Interviewer: The target is a metal-sulfur cluster assembly factor, with this sequence: MSTLSLPSEAEVREALKTVYDPEIGINIVDLGLIYDVEVQEAGLVDINMTLTTPGCPLSHVIGEQVREALEGMPGITDVKLNLVWTPSWNPTMMSEDAKMELGMDQY

The starting nanobody, numbered sequentially along its chain, is: QVQLQESGGGLVQPGGSLRLSCAASGTSYRFPLMGWYRQAPGKERELVASILLGIYTEYAESVEGRFTISRDNVKNTLYLQMNSLKPEDTAMYYCRDGRSNSWGQGTQVTVSS

Predicted complex (target, then binder):
């Protein structure tokens, strides 16, 4: 039985761009909330991520959306989501596209 | 359409204080980045202070320690507390929403001995 190739870290990050912070309206990848992605042999995706505000009540909702976004990908069997606070998130972690959308590089 | 309305300007003596307010409306987002800018006669508009996500602040060097930007996230109202005012703070003060690049009409602050 030939298995399909597991998704790359880049493919996982691209899928995560469908998950948005509902108060900011920018996806969690462009916000810089995804610190680490590891795709393990058995199809387990191990993710270290953070939030812009510790103790955000939306953390559970965002976590479920992350799992939904990834569990549909070929070869993925499980998602381990680790909420981490070190390093603390800061605005420099946002992509240039996110900064431009917020108007940080404008007048 | 984003609408921004400043208030709270006026005439004060040096060393005085003022609190500016900016009411923001017209979008479903909470205005992630807002700021105060000022323009004195004959000068270019300059950033005074900005606040991102209600917590990440930036200040012009000339006002740091004297001015405090803050925001009511529920009301989408931006504030600028201005203490220890100096004649060089005299300017028209504008509120800006970064995402839409929208500006208010401005509120005049005049510091005169």
């Amino acid at each position: 039985m030939s298995t399909l190739s597991l998704p790359s870290e880049a493919e996982v990050r691209e899928a995560l761009k469908t998950v948005y912070d509902p108060e900011i309206g920018i996806n969690i990848v462009d916000l810089g909330l995804i610190y680490d992605v590891e795709v393990q042999e058995a199809g387990l995706v191990d993710i270290n991520m953070t939030l812009t505000t510790p103790g955000c009540p939306l953390s559970h909702v965002i976590g479920e959306q992350v799992r939904e976004a990834l569990e549909g990908m070929p070869g993925i069997t499980d998602v381990k989501l680790n909420l981490v606070w070190t390093p603390s998130w800061n605005p420099t972690m946002m992509s240039e596209d996110a900064k431009m959308e917020l108007g940080m590089d404008q007048y | 359409q984003v609408q921004l309305q400043e208030s709270g300007g006026g005439l004060v003596q040096p060393g005085g204080s003022l609190r500016l307010s900016c009411a923001a409306s017209g979008t479903s987002y909470r205005f992630p980045l807002m700021g105060w800018y000022r323009q004195a006669p004959g000068k270019e508009r300059e950033l005074v202070a900005s606040i991102l996500l209600g917590i990440y602040t930036e200040y012009a060097e000339s006002v740091e320690g004297r001015f405090t930007i803050s925001r009511d996230n529920v009301k989408n109202t931006l504030y600028l507390q201005m203490n220890s005012l100096k004649p060089e703070d005299t300017a028209m003060y504008y509120c800006r929403d970064g995402r839409s690049n929208s500006w208010g009409q401005g509120t005049q602050v005049t510091v005169s001995s």

Designer: Structures and outcomes alike are computed rather than measured, with effects on binding predicted from modelled interfaces.

Interviewer: How does the candidate Y29V/L53F/Y56P fare?

Designer: It scores far below the starting design. No reliable bound structure emerges. Originally, binder L53 rests against target I24, T52 and W89, while binder Y56 lies against W89 and P91 and hydrogen-bonds to the T52 backbone. Proline removes that aromatic ring and constrains CDR2, a plausible cost, although the substitutions cannot be judged separately.

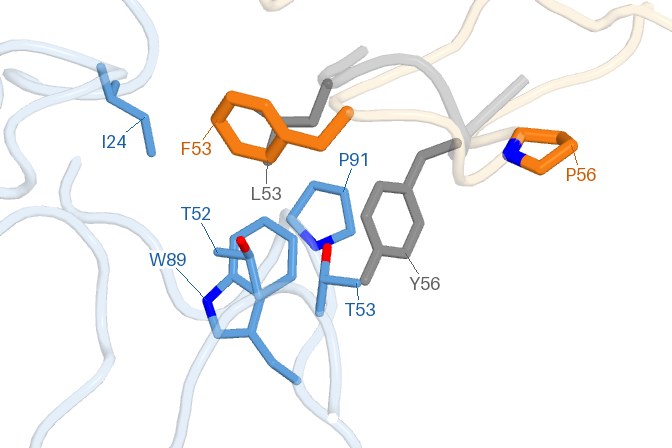
L53F and Y56P near target I24, T52, W89 and P91, with old side chains gray, new ones orange and target residues blue. Each close-up shows one of several predicted models, with close polar atoms joined by dashes; some don't hold up in repeat predictions, and the text doesn't count them.

Interviewer: What about R30M/L52G/Y56R/R96K?

Designer: That is predicted to weaken binding greatly. Its placement is uncertain, so only the old contacts are informative. Binder R30 touches target E23, L52 touches P91, and R96 hydrogen-bonds to the G103 backbone. Removing the leucine side chain and exchanging Y56 for a charged residue may leave target W89 and P91 poorly covered.

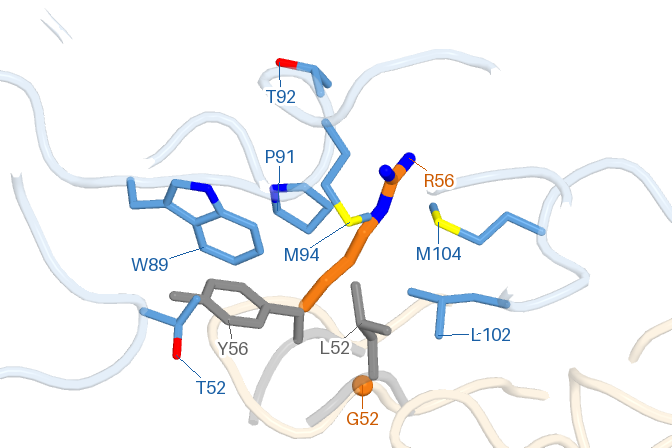
Y56R and L52G, overlaid on the earlier design's pose, near target W89, P91 and M94.

Interviewer: And R30Q/L33M/R99Y/N101Y?

Designer: It is computed to be highly unfavorable, again without a dependable pose. Binder R99, in CDR3, normally forms a salt bridge with target E101 and hydrogen-bonds to the backbones of I24 and L102. Tyrosine cannot supply that charge. The group also alters binder L33, which meets target M104, so the cause remains open.

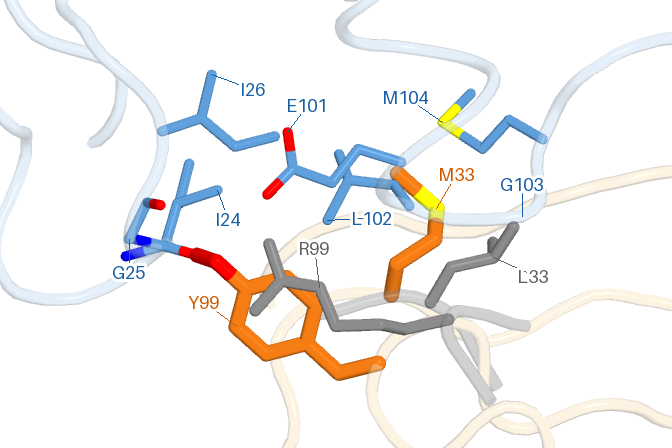
R99Y and L33M near target I24, E101, L102 and M104.

Interviewer: What does P32G/L33W do in CDR1?

Designer: It is predicted to strengthen binding and becomes the best design so far. Binder W33 keeps leucine's contact with target M104 and extends to D105, which also gains a hydrogen bond from framework Y37 and a contact from L47. G32 only grazes target L102, where proline sat snugly. The broader indole ring may outweigh that loss, though glycine could help accommodate it.

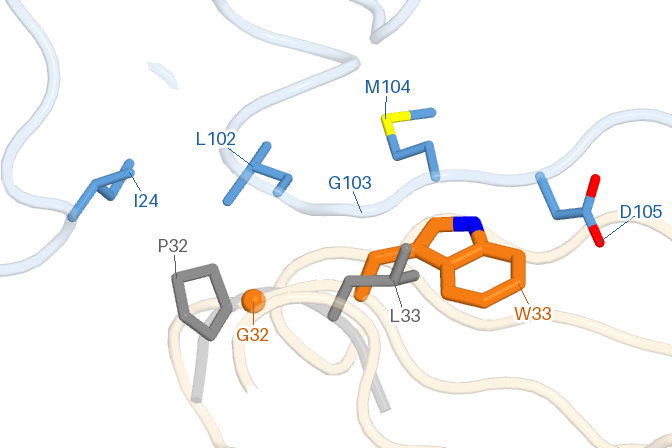
L33W and P32G near target L102, M104 and D105.

Interviewer: With those carried forward, what about S28V/Y56F?

Designer: The pair is predicted to be neutral and is not kept. Binder position 28 makes no lasting target contact either way. F56 loses the hydrogen bond to target T52 but still covers W89 and P91, suggesting that the ring matters more than its hydroxyl.

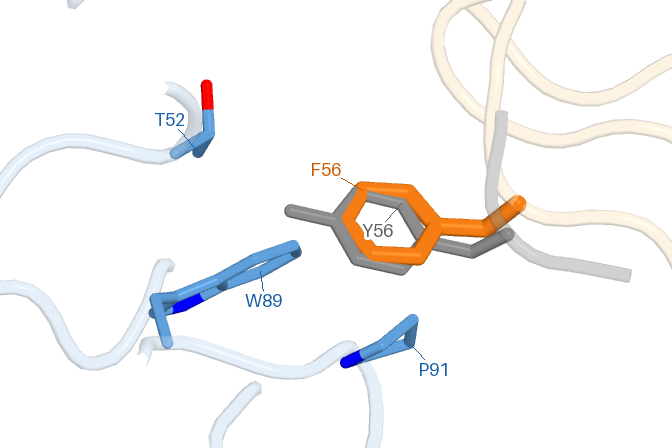
Y56F beside target T52, W89 and P91.

Interviewer: How about S28V/G32I/L53N/I55R?

Designer: This scores above the best design so far and replaces it. Binder I32 bridges target I24 and L102, putting a branched hydrophobic side chain where glycine offered little. R55 makes firmer contact with target T53 than isoleucine did. Binder N53 keeps I24 and hydrogen-bonds to E23, but gives up T52 and W89. No single substitution can claim the gain.

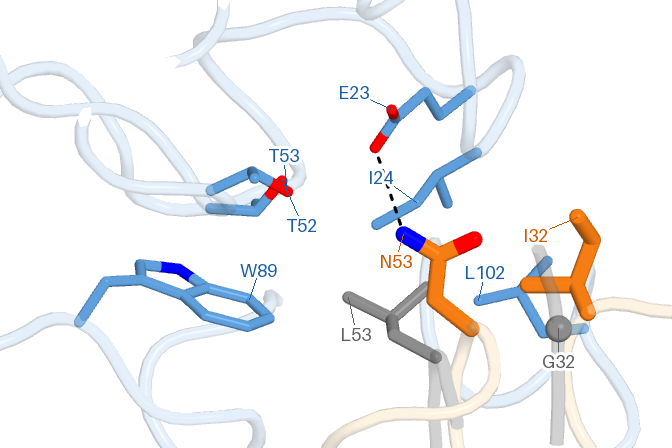
L53N and G32I near target E23, I24, W89 and L102.

Interviewer: From that design, what happens with L52G/E58N/Y59E?

Designer: The combination is predicted to be very harmful. No trustworthy complex results. Glycine removes the side chain with which binder L52 meets target P91. Binder E58 and Y59 both make backbone hydrogen bonds to target Y107, and changing their side chains might disturb that alignment.

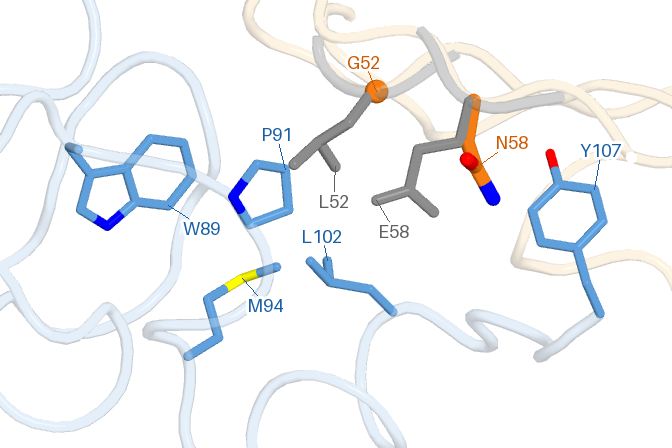
L52G and E58N, overlaid on the earlier design's pose, near target P91 and Y107.

Interviewer: And N53R/R99P?

Designer: It scores far below the best design so far. Binder R53 actually gains a salt bridge with target E23 and hydrogen bonds to T52 and T53. However, P99 merely touches target L102, losing the backbone hydrogen bond R99 made there. Proline lacks an amide hydrogen and restricts the loop, which may cost more than the new polar contacts provide.

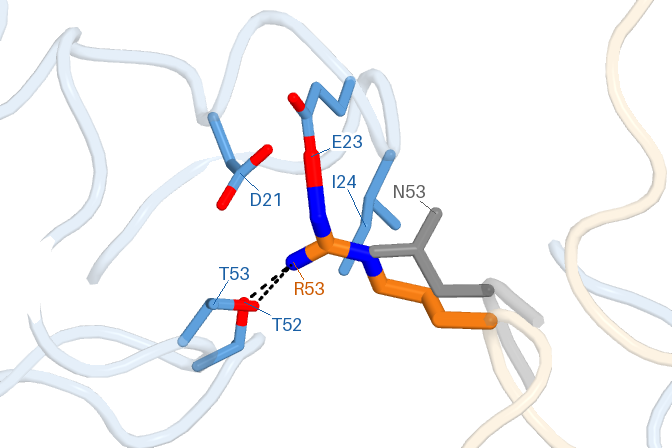
N53R near target E23, I24, T52 and T53.

Interviewer: What about Y56I/E58D/Y59S?

Designer: It is predicted to be strongly deleterious. Binder I56 loses hold of target W89 and P91, although R55 moves in against them. D58 and S59 no longer hydrogen-bond to target Y107, and binder S50 loses its bonds there too. Shorter side chains apparently fail to maintain CDR2's fit across these two patches.

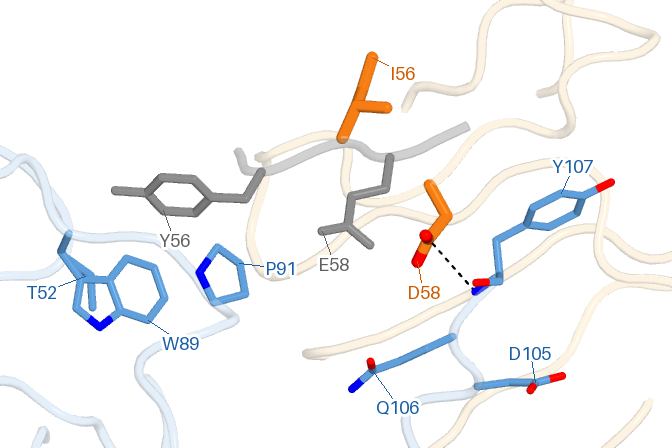
Y56I and E58D near target W89, P91, D105 and Y107.

Interviewer: How does N53L/Y56F/Y59L compare?

Designer: It is computed to be favorable, making it the best design so far. Binder L53 gives up the hydrogen bond to target E23 and again nestles against I24, T52 and W89. F56 retains W89 and P91, while R55 takes over hydrogen bonding to the T52 backbone. L59 loses its backbone bond to target Y107. Restored hydrophobic contact is a plausible explanation, but is not isolated here.

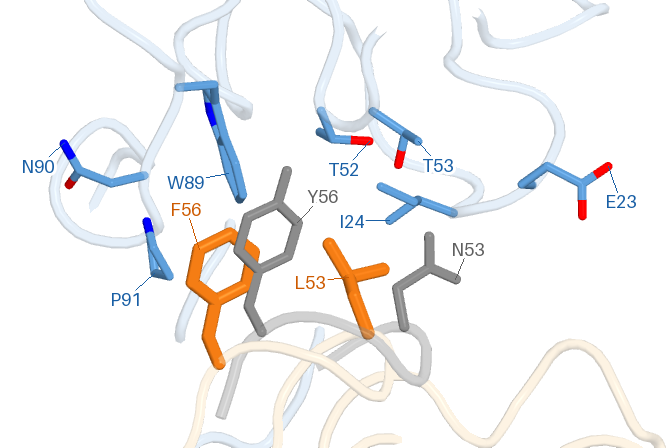
Y56F and N53L near target I24, T52, W89 and P91.

Interviewer: Building on that, what does Y29F/L52E/R55E give?

Designer: It is predicted to weaken binding sharply. The pose shifts, and binder W33 and Y37 lose target D105. E55 forfeits arginine's hydrogen bonds to target T52 and T53, while binder E52 sits against P91 and M104, nonpolar neighbors that probably suit a carboxylate poorly. F29 reaches target I24 and G25, evidently without compensating.

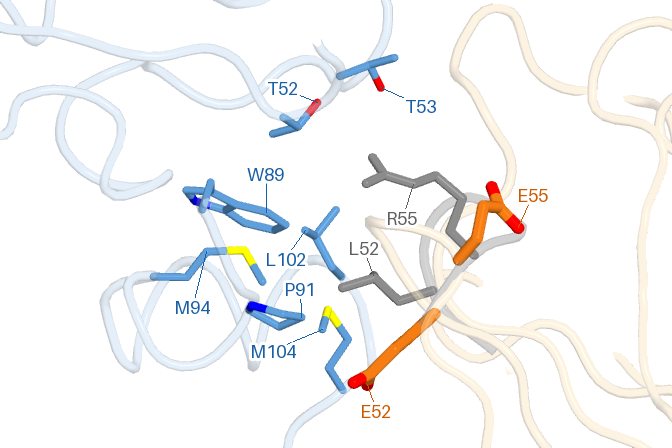
L52E and R55E near target T52, T53, P91 and M104.

Interviewer: And S50T/R55Y/F56L/R96D?

Designer: That is computed to be very unfavorable, and its binding mode is unresolved. It alters binder S50, which hydrogen-bonds to target Y107, and the F56 ring over W89 and P91. It also replaces the arginines that bond to target T52, T53 and G103. Aspartate, in particular, cannot donate hydrogen bonds as arginine does, but any of these changes could contribute.

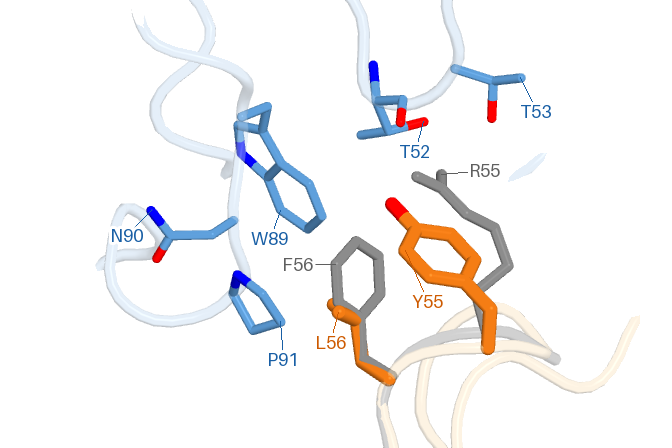
F56L and R55Y, overlaid on the earlier design's pose, near target T52, T53, W89 and P91.

Interviewer: What about Y29L/I32V/L52I/G98V?

Designer: It scores well below the best design so far, by a wide margin. There is no reliable pose to inspect. Valine shortens binder I32's reach toward target I24 and L102, isoleucine moves the branch point of L52 beside P91, and V98 adds bulk near L102 and G103. Shape may matter even among similar hydrophobic residues, but the old contacts do not settle it.

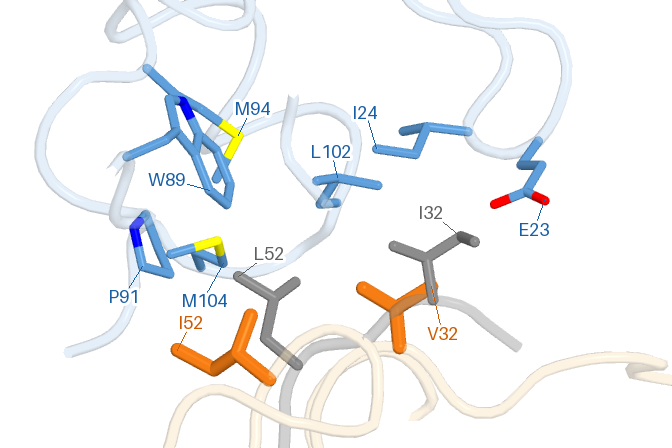
L52I and I32V near target I24, P91 and L102.

Interviewer: How does Y29F/L59I come out?

Designer: It is predicted to be harmless, with no real gain, so the best design so far stays. Binder position 29 has no persistent target contact with either ring, and position 59 only brushes target Y107 with either side chain. Their peripheral locations probably explain the tolerance.

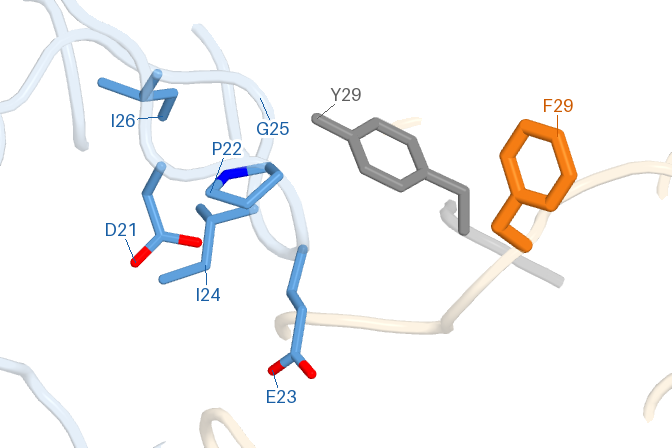
Y29F near target E23, I24 and G25.

Interviewer: And L52P/E58D?

Designer: The pair is predicted to be severely deleterious. The model cannot place it with confidence. Proline could distort CDR2 where binder L52 meets target P91, and aspartate shortens the E58 side chain that lies along target Y107. Both substitutions touch the interface, so neither can be singled out.

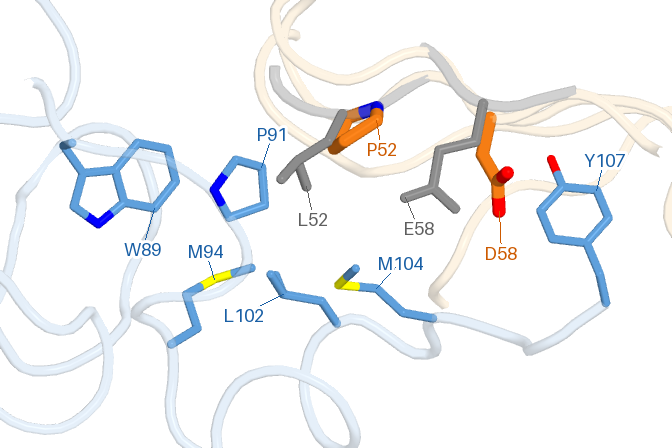
L52P and E58D, overlaid on the earlier design's pose, near target P91 and Y107.

Interviewer: What does Y29K/I32T/G98P do?

Designer: It is predicted to weaken binding. Binder T32, smaller and more polar than isoleucine, keeps target L102 but loses I24. P98 presses against target G103, while binder R96 and R99 lose their hydrogen bonds to G103 and L102. Proline may be pulling CDR3 out of alignment. K29 stays clear of the target.

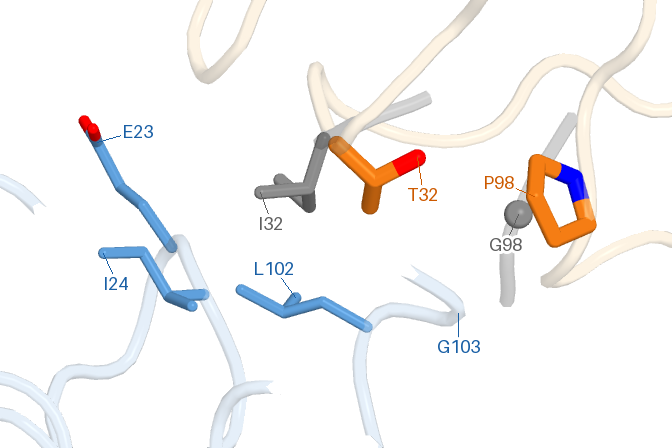
I32T and G98P near target I24, L102 and G103.

Interviewer: What about I32W/S50Y?

Designer: This is predicted to be very harmful. Binder W32 makes no stable contact where isoleucine bridged target I24 and L102. Y50 touches target Y107 but loses serine's hydrogen bonds to it. Both sites may simply lack room for a large ring in a useful orientation.

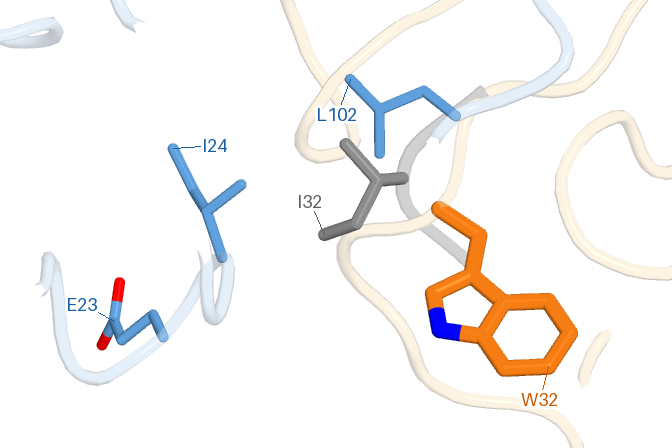
I32W near target E23, I24 and L102.

Interviewer: And L53M/R96N/G98Q?

Designer: It scores far below the best design so far and yields no convincing pose. Methionine is more flexible than the binder leucine fitted against target I24, T52 and W89. N96 may be too short to reach target G103, and Q98 could crowd that same stretch. These remain possibilities rather than separate findings.

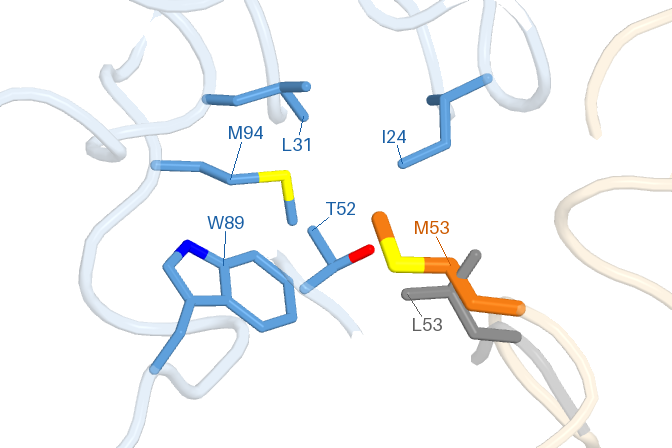
L53M near target I24, T52 and W89.

Interviewer: Which design is best overall?

Designer: The one reached with N53L/Y56F/Y59L. Relative to the start it carries S28V/P32I/L33W/I55R/Y56F/Y59L, with leucine restored at position 53. It scores far above the starting design, and its interface is predicted with confidence.

Its sequence is: QVQLQESGGGLVQPGGSLRLSCAASGTVYRFIWMGWYRQAPGKERELVASILLGRFTELAESVEGRFTISRDNVKNTLYLQMNSLKPEDTAMYYCRDGRSNSWGQGTQVTVSS

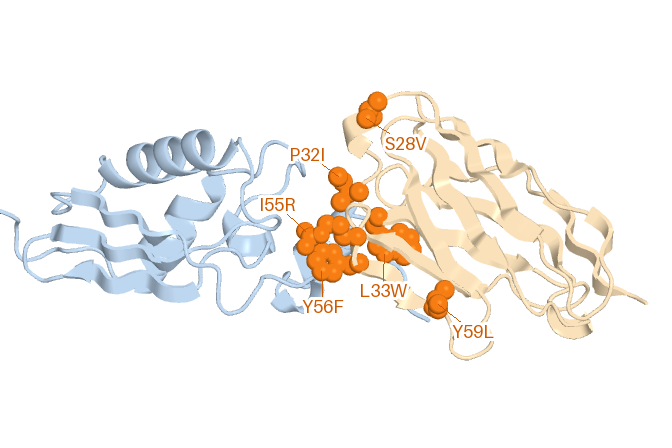
The whole final complex, with the target pale blue, the binder pale orange and side chains that differ from the start as orange spheres.

Interviewer: What does this target want from a binder?

Designer: The predictions favor well-fitted hydrophobic side chains across its exposed nonpolar residues. Binder I32 bridges target I24 and L102, and W33 covers M104 and reaches D105. Binder L52 meets target P91, L53 meets I24, T52 and W89, and an aromatic ring at binder position 56, phenylalanine or tyrosine, lies over W89 and P91.

Around these, they favor long hydrogen-bond donors: binder R55 for target T52 and T53, R96 for the G103 backbone, and R99 for the I24 and L102 backbones and the charge of E101. Binder Y37 bonds to target D105, while small, polar S50 and longer E58 hold target Y107, supported by framework L47 and A60.

Binder positions 28, 29 and 59 appear to tolerate at least modest changes. The predictions argue against candidates that put prolines into CDR2 or CDR3, acidic residues at binder positions 52, 55 or 96, large rings at 32 and 50, or nonaromatic residues at 56. Since those substitutions come in groups, each warning is an inference about a position rather than an isolated result.